# A minibinder against a halobacterial zinc finger protein

The binder covers a surface of the small CPxCG-related zinc finger protein from Halobacteria that is formed mainly by a short loop and the C-terminal helix. This surface offers exposed backbone, a nonpolar patch bordered by arginines and glutamines, and a terminal tyrosine.

Target sequence: MACSECGSSTISFSVPEEYREHAPSASELTSFCPRCLTLEPATDEDEEDGAIDTASTTDADTATTEPDFTRVSDAFPTRPERAIPLALALGLCSSLATNRSAIESLLRDVERAGTDPLLVLDRLVADPSVEPAIDLDRRRRQLEQLLY

Starting binder sequence: NPPSLSEEEDDEELALFLLERMRERFYKYRKEFEKYVDPEFVKRIERVIEKGDMEPEAFFEFYRRFREELRKILRR

Backbone model:
Amino acid sequence: MACSECGSSTISFSVPEEYREHAPSASELTSFCPRCLTLEPATDEDEEDGAIDTASTTDADTATTEPDFTRVSDAFPTRPERAIPLALALGLCSSLATNRSAIESLLRDVERAGTDPLLVLDRLVADPSVEPAIDLDRRRRQLEQLLY
Amino acid sequence: NPPSLSEEEDDEELALFLLERMRERFYKYRKEFEKYVDPEFVKRIERVIEKGDMEPEAFFEFYRRFREELRKILRR
Repeated sequence: MACSECGSSTISFSVPEEYREHAPSASELTSFCPRCLTLEPATDEDEEDGAIDTASTTDADTATTEPDFTRVSDAFPTRPERAIPLALALGLCSSLATNRSAIESLLRDVERAGTDPLLVLDRLVADPSVEPAIDLDRRRRQLEQLLY
Repeated sequence: NPPSLSEEEDDEELALFLLERMRERFYKYRKEFEKYVDPEFVKRIERVIEKGDMEPEAFFEFYRRFREELRKILRR
């Protein structure tokens, strides 16, 4: 899947049920751009065609493809319990005030999973391998105000 | 995709939210602020709460200082 913002290949992941309401369009599948740090629903899923292909409906490759968050940055967490809520929070940061409750909840979960989300964001701001669609340095400062 | 707020509108909404949070925390710890914090800063907090018209960027800087004082109070 290619990012609609910058054309880079995206990272697709299954959104855990507890975070589903925070995903774009509340989608079960989400794509995250490792370059511009944006989220989009994963909408090119072959779900319509899958209904007519009964031989492939039990195909394991729809269930267990592991997202590779190393594609973002050396600073980005790779464990799903950290990476997924962080990716969701970053995607929501384009509308920080509107999404403030969701972002706060997600970043608290990142913290509880053992990663300092503001430290990760500081490192991402300085990392030339990412080109955030938002002003990440400015949003990081606002997030500090929101969280602490 | 629903349209997002402009950056200016988003900043204004965030500043209003944090102002409400500052009001809540200031009143909760009013006695501690009066006891331990510079009286001139306490007066500024009261004025900001009453007026509610500070530019968002100026408010974010003011709110940072408010948080620093609150953290000192909570550590006592």

All structures and outcomes here are computed predictions, plausible but untested by experiment.

Helix 1 of the 76-residue binder runs from the target loop at S95, L96 and A97 toward target L146, while helix 3 faces target R138, Q145 and Y148. Residues numbered above 76 always belong to the target, and every swap is in the binder. Each variant is made from, and compared with, the best design so far, called the baseline.

## Helix 1 and its surroundings

The first variant combines D10E, L18R and E57S. Binder D10 hydrogen-bonds to the backbone of target L96 and A97 and pairs with R139, L18 grazes Q145 and L146, and E57 pairs with R138. Under these swaps, the interface is predicted to become far weaker. No reliable pose emerges. Disturbed salt bridges and added positive charge near the target's arginines may both contribute.

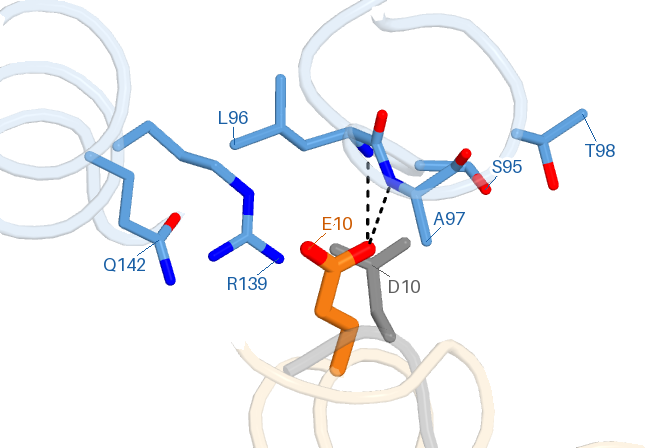
D10E beside target S95, L96, A97 and R139, with the old side chain gray, the new one orange and target residues blue. Dashes in these pictures mark polar contacts in a single prediction; the text counts only contacts that most of the models share.

R44K alters a helix 2 residue with no lasting target contact. In the model, it neither helps nor hurts binding. The lysine also stays clear of the target, which probably explains the result, and the swap is not kept.

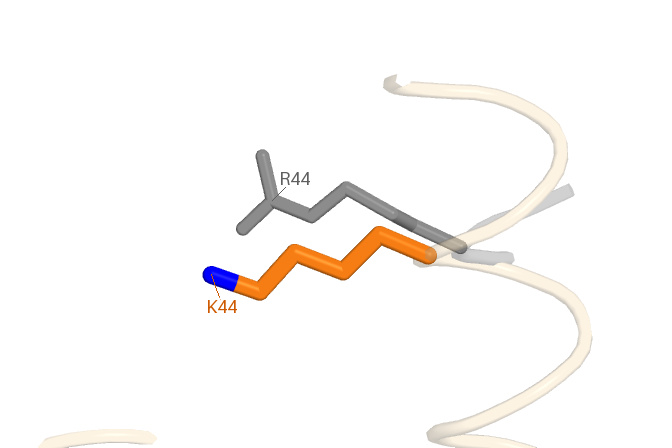
R44K, with no target residue near enough to be drawn.

L14M replaces a leucine that rests against target L96 and Q142. In this variant, the binder's predicted hold is weaker. The methionine cannot be placed with confidence, but branched leucine may fill this spot better than a longer, more flexible chain.

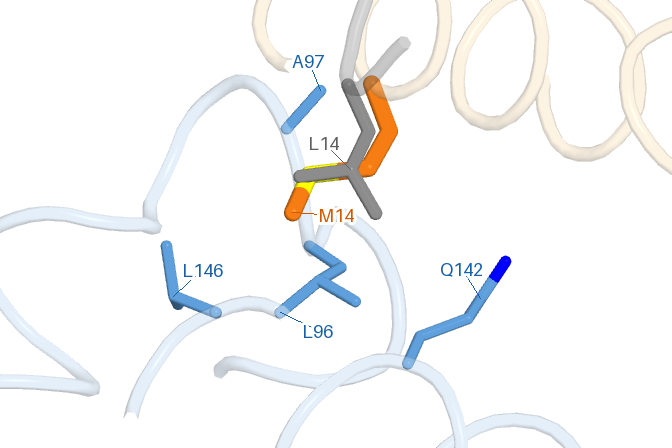
L14M with target L96, A97, Q142 and L146.

L14K changes the same leucine, together with F60K and R64H. The backbone of binder F60 hydrogen-bonds to target Q145, which R64 only brushes. Introduced together, the swaps give a predicted affinity that is severely compromised. The pose is uncertain. Burying a charge against target L96 is a plausible cost, though the loss of the F60 ring could also matter.

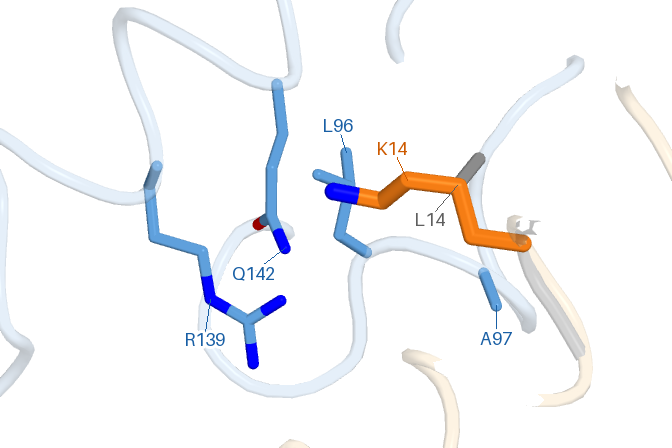
L14K, laid onto the earlier design's pose, with target L96, A97, R139 and Q142.

F17L removes an aromatic ring lying against target R100 and L146. Under this swap, the interface is expected to weaken. No dependable pose results. Leucine is still nonpolar, so the ring's breadth is probably what suits it to spanning the arginine's side chain and L146.

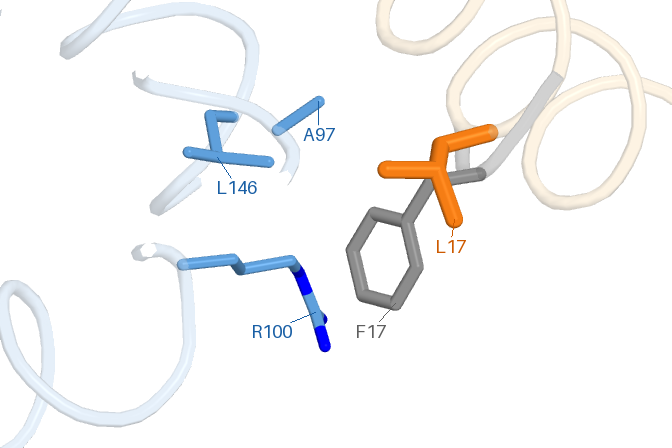
F17L with target A97, R100 and L146.

## The target's C-terminal end and its loop

E57D and R67L come together in helix 3. Binder E57 pairs with target R138, while R67 lies along Q145 and Y148 and hydrogen-bonds to both. The pair helps modelled binding and becomes the baseline. D57 keeps the salt bridge, and L67 retains the packing without the hydrogen bonds. A compact nonpolar side chain may be enough beside the tyrosine, although neither swap is tested alone.

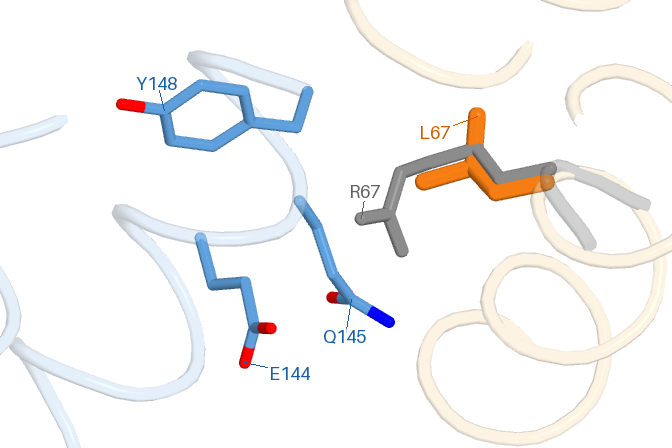
R67L with target E144, Q145 and Y148.

L5G and D10K both face the target loop, where binder L5 skims S95 and T98 and D10 bonds to the backbone. In this variant, the computed hold is far weaker. The binder has no well-defined placement. Lysine cannot accept hydrogen bonds as aspartate does and may be repelled by target R139, while glycine could loosen the binder's N-terminal segment.

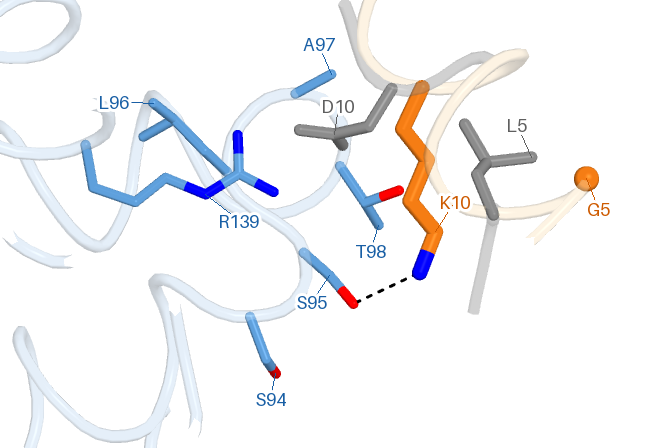
D10K and L5G with target S94 through T98 and R139.

Y63N replaces a tyrosine that leans on target Q145. Introduced into the binder, it gives a greatly improved predicted affinity and is carried forward. N63 stays against Q145 and adds a hydrogen bond to it. Two amides can pair as donor and acceptor, so the small asparagine probably matches this glutamine better than the bulky ring does.

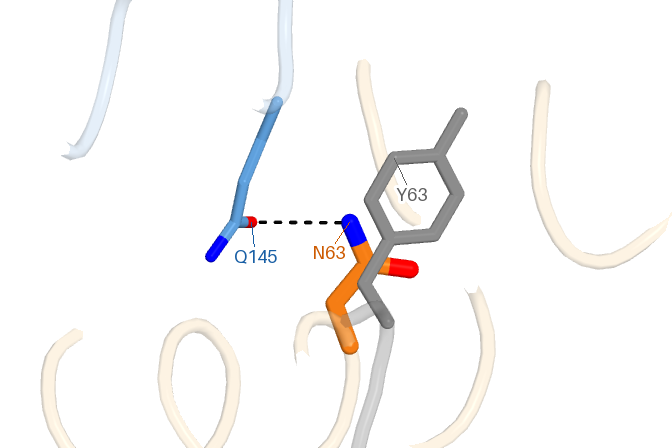
Y63N with target Q145.

L14M is next combined with L67F. In this baseline, binder L14 touches target L96, A97 and Q142, and L67 touches Q145 and Y148. Under the two swaps, the modelled interface becomes much weaker. M14 trades Q142 for L146, binder F17 loses its contact with L146, and F67 only grazes Y148. Methionine, already unfavorable alone, may crowd F17, and the new ring at 67 seems to fit poorly.

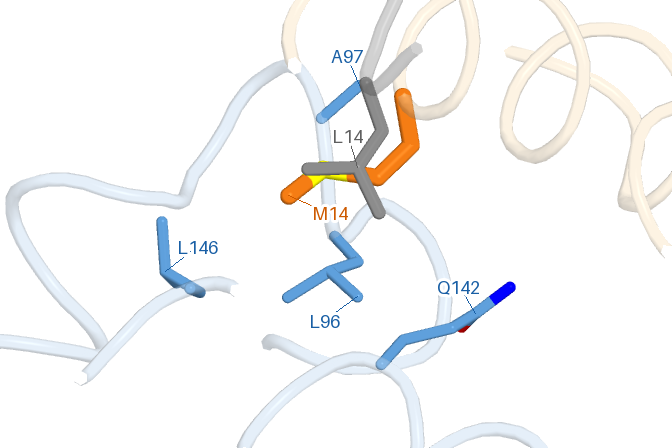
L14M among target L96, A97, Q142 and L146.

R71Q changes an arginine at the fringe of target Y148. It is predicted neither to help nor to hurt binding, and the baseline stands. Q71 makes the same marginal contact, suggesting that the charge here matters little.

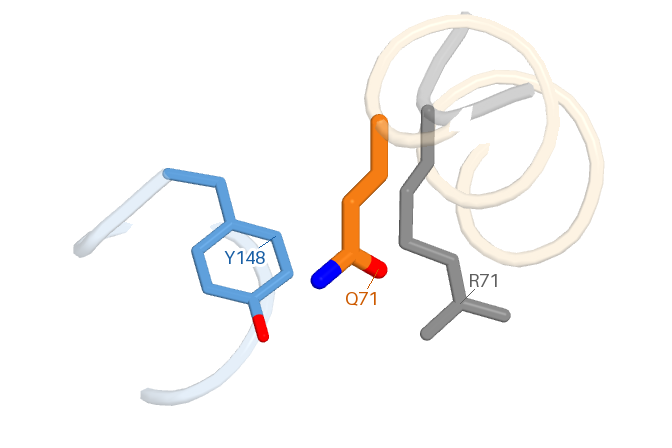
R71Q with target Y148.

E13D, R21V and R25H all lie in helix 1. Binder E13 rests on target A97, R21 hydrogen-bonds to the backbone of L146 and Y148, and R25 to that of Y148. In this variant, the expected hold is weaker. D13 scarcely reaches A97, and V21 and H25 make no consistent contact. The arginines are the likelier loss, since their length and charge suit the exposed oxygens at the end of the target chain.

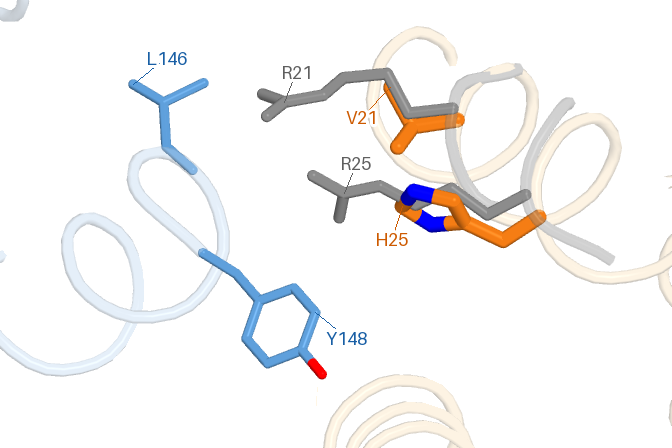
R21V and R25H with target L146 and Y148.

N1H and S4T, at binder positions with no regular target partner, accompany L67H, which replaces the leucine against target Q145 and Y148. Together they give a sharply reduced predicted affinity. H1 remains free, T4 brushes S95, and H67 keeps Q145 but loses Y148. That lost packing is the most visible candidate for the cause.

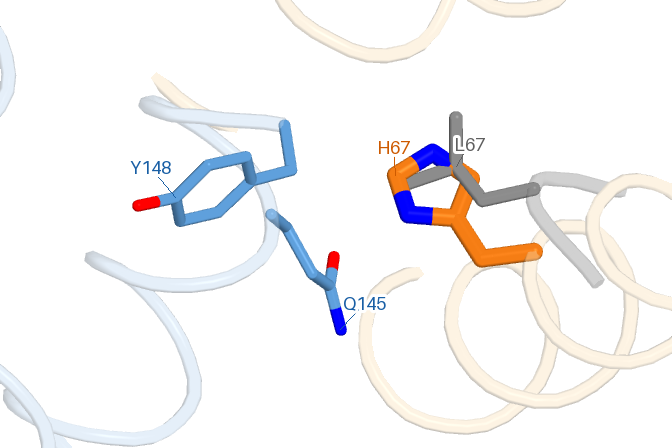
L67H with target Q145 and Y148.

E13Y, L16R and L67R change the binder's contact with target A97, a position off the interface, and the leucine beside Y148, respectively. Under these swaps, the interface is predicted to become far weaker. Y13 hardly meets A97, and R16 finds no partner. R67 lies along Q145 and bonds to the backbone of E144 and Y148, while binder R25 loses its own bond to Y148. The two arginines may compete for the chain end, so new hydrogen bonds need not be a net gain.

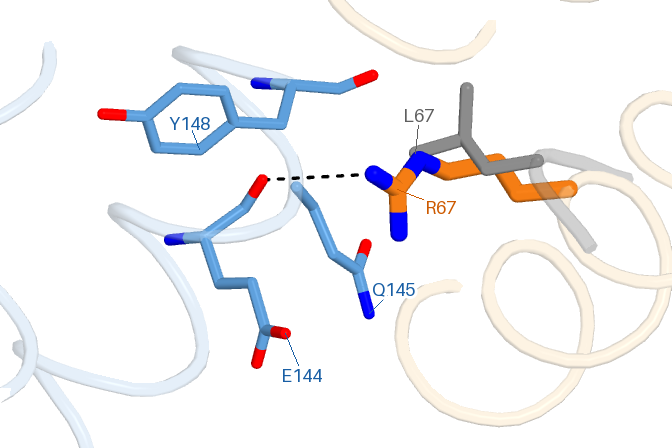
L67R with target E144, Q145 and Y148.

## The nonpolar patch and its borders

L14Q, F17L and R21Y alter successive turns of helix 1. The original residues touch target L96, A97 and Q142, then R100 and L146, then the C-terminal backbone. The combination badly hurts computed binding. No trustworthy pose remains. F17L is unfavorable alone in an earlier baseline, and a polar residue at 14 and the loss of R21 probably add to the cost.

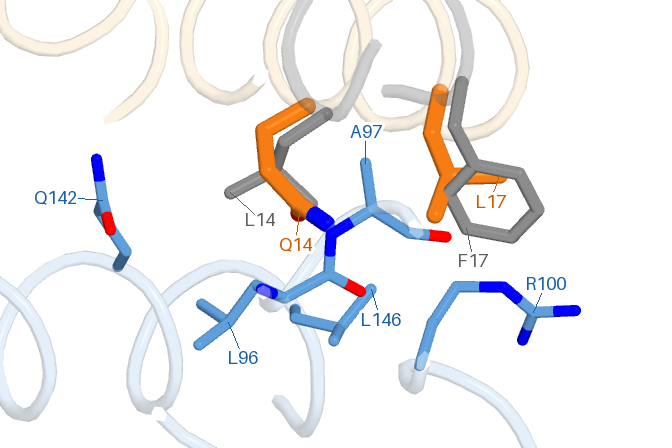
L14Q and F17L with target L96, A97, R100, Q142 and L146.

D10Y replaces the aspartate that nestles into the target loop and bonds to its backbone. In this variant, the predicted hold is much weaker. Y10 touches S95 and A97 but makes none of those bonds, and binder E7 loses a salt bridge to target R138. Packing by a large ring apparently cannot replace the polar fit.

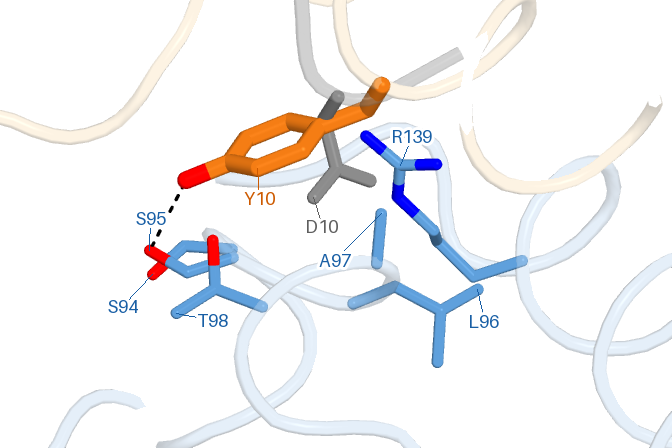
D10Y with target S94 through T98 and R139.

L67A trims the leucine that meets target Q145 and Y148. Introduced alone, it lowers the modelled affinity. A67 has no persistent contact with either residue, which suggests that leucine's reach and nonpolar surface contribute directly.

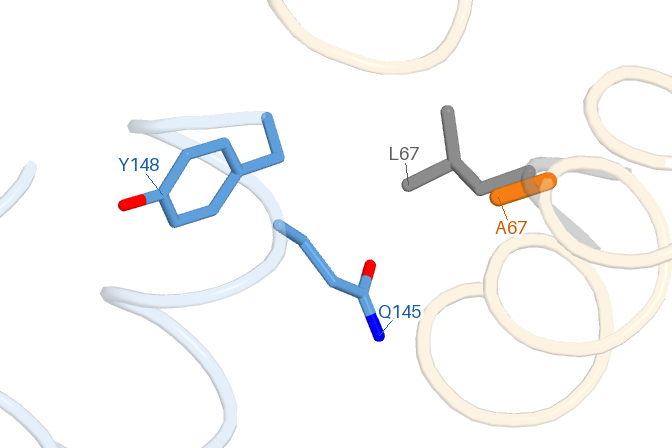
L67A with target Q145 and Y148.

L18P and R64L both lie near target Q145, which binder L18 now presses against and R64 touches lightly. Under this pair, the interface is expected to become far weaker. The pose is unresolved. Proline lacks the backbone hydrogen that a helix needs, so distortion of helix 1 is a likely cause.

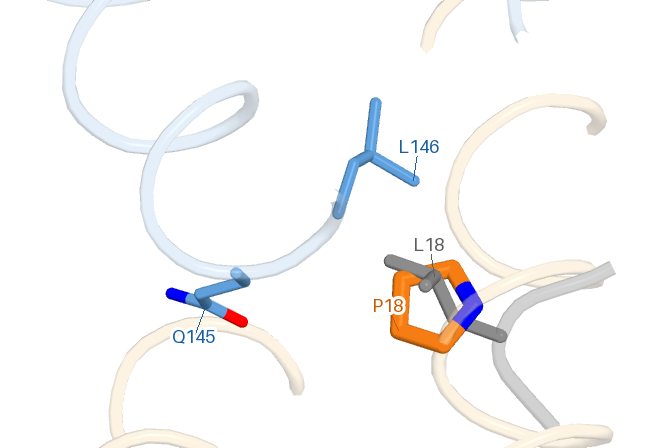
L18P with target Q145 and L146.

## The two ends of the interface

D10Q, E13L and L74K span the site. Binder D10 bonds to the backbone of target L96 and A97, E13 rests on A97, and L74 skims Y148. The set helps predicted binding and becomes the baseline. Q10 keeps the backbone bonds and adds bonds to both the backbone and side chain of T98, while L13 and K74 touch the target only faintly. Glutamine can both donate and accept hydrogen bonds, which may distinguish it from the glutamate tried earlier, but neither is tested alone.

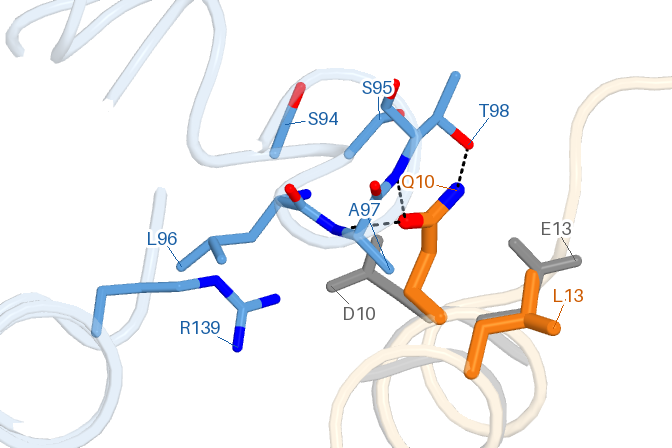
D10Q and E13L with target S94 through T98 and R139.

R64A and R71Q replace arginines in glancing contact with target Q145 and Y148, respectively. In this variant, the computed hold is essentially unchanged, and the swaps are not kept. A64 still grazes Q145, and Q71 gains a backbone hydrogen bond with Y148. The contacts do not explain why that bond brings no benefit.

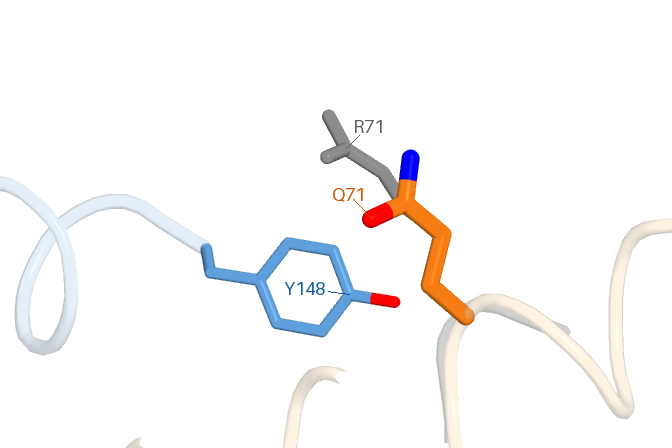
R71Q beside target Y148.

## The whole interface

The best design carries D10Q, E13L, E57D, Y63N, R67L and L74K. It has a confidently modelled interface and is predicted to bind far better than the starting design.

Final binder sequence: NPPSLSEEEQDELLALFLLERMRERFYKYRKEFEKYVDPEFVKRIERVIEKGDMEPDAFFEFNRRFLEELRKIKRR

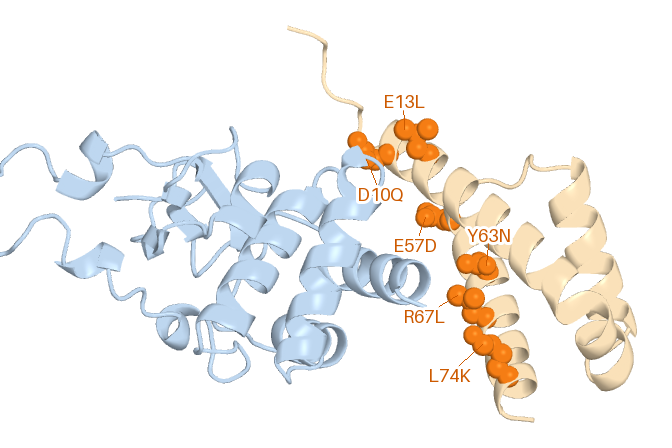
The final complex, with the target pale blue, the binder pale orange and the side chains that differ from the start as orange spheres.

The predictions favor a nonpolar center flanked by well-matched polar groups. In the center, binder L14 meets target L96 and Q142, and the ring of F17 covers R100 and L146. At the target loop, position 10 does best with a side chain that hydrogen-bonds to the backbone, as aspartate and glutamine do. Near the target's C-terminus, the favored residues are a small amide at 63 for Q145, leucine at 67 for Q145 and Y148, and probably arginines at 21 and 25 for the exposed backbone. Acidic binder residues E7, D11 and D57 complement the target's R138 and R139, although their individual contributions are untested.

The predictions disfavor methionine at 14, leucine at 17, tyrosine at 10 and alanine at 67. With less certainty, because these swaps come in combinations, they also argue against lysine at 10, polar or charged residues at 14, proline within helix 1, and rings or arginine at 67. Binder positions 44, 64 and 71 appear to tolerate some change and offer little gain.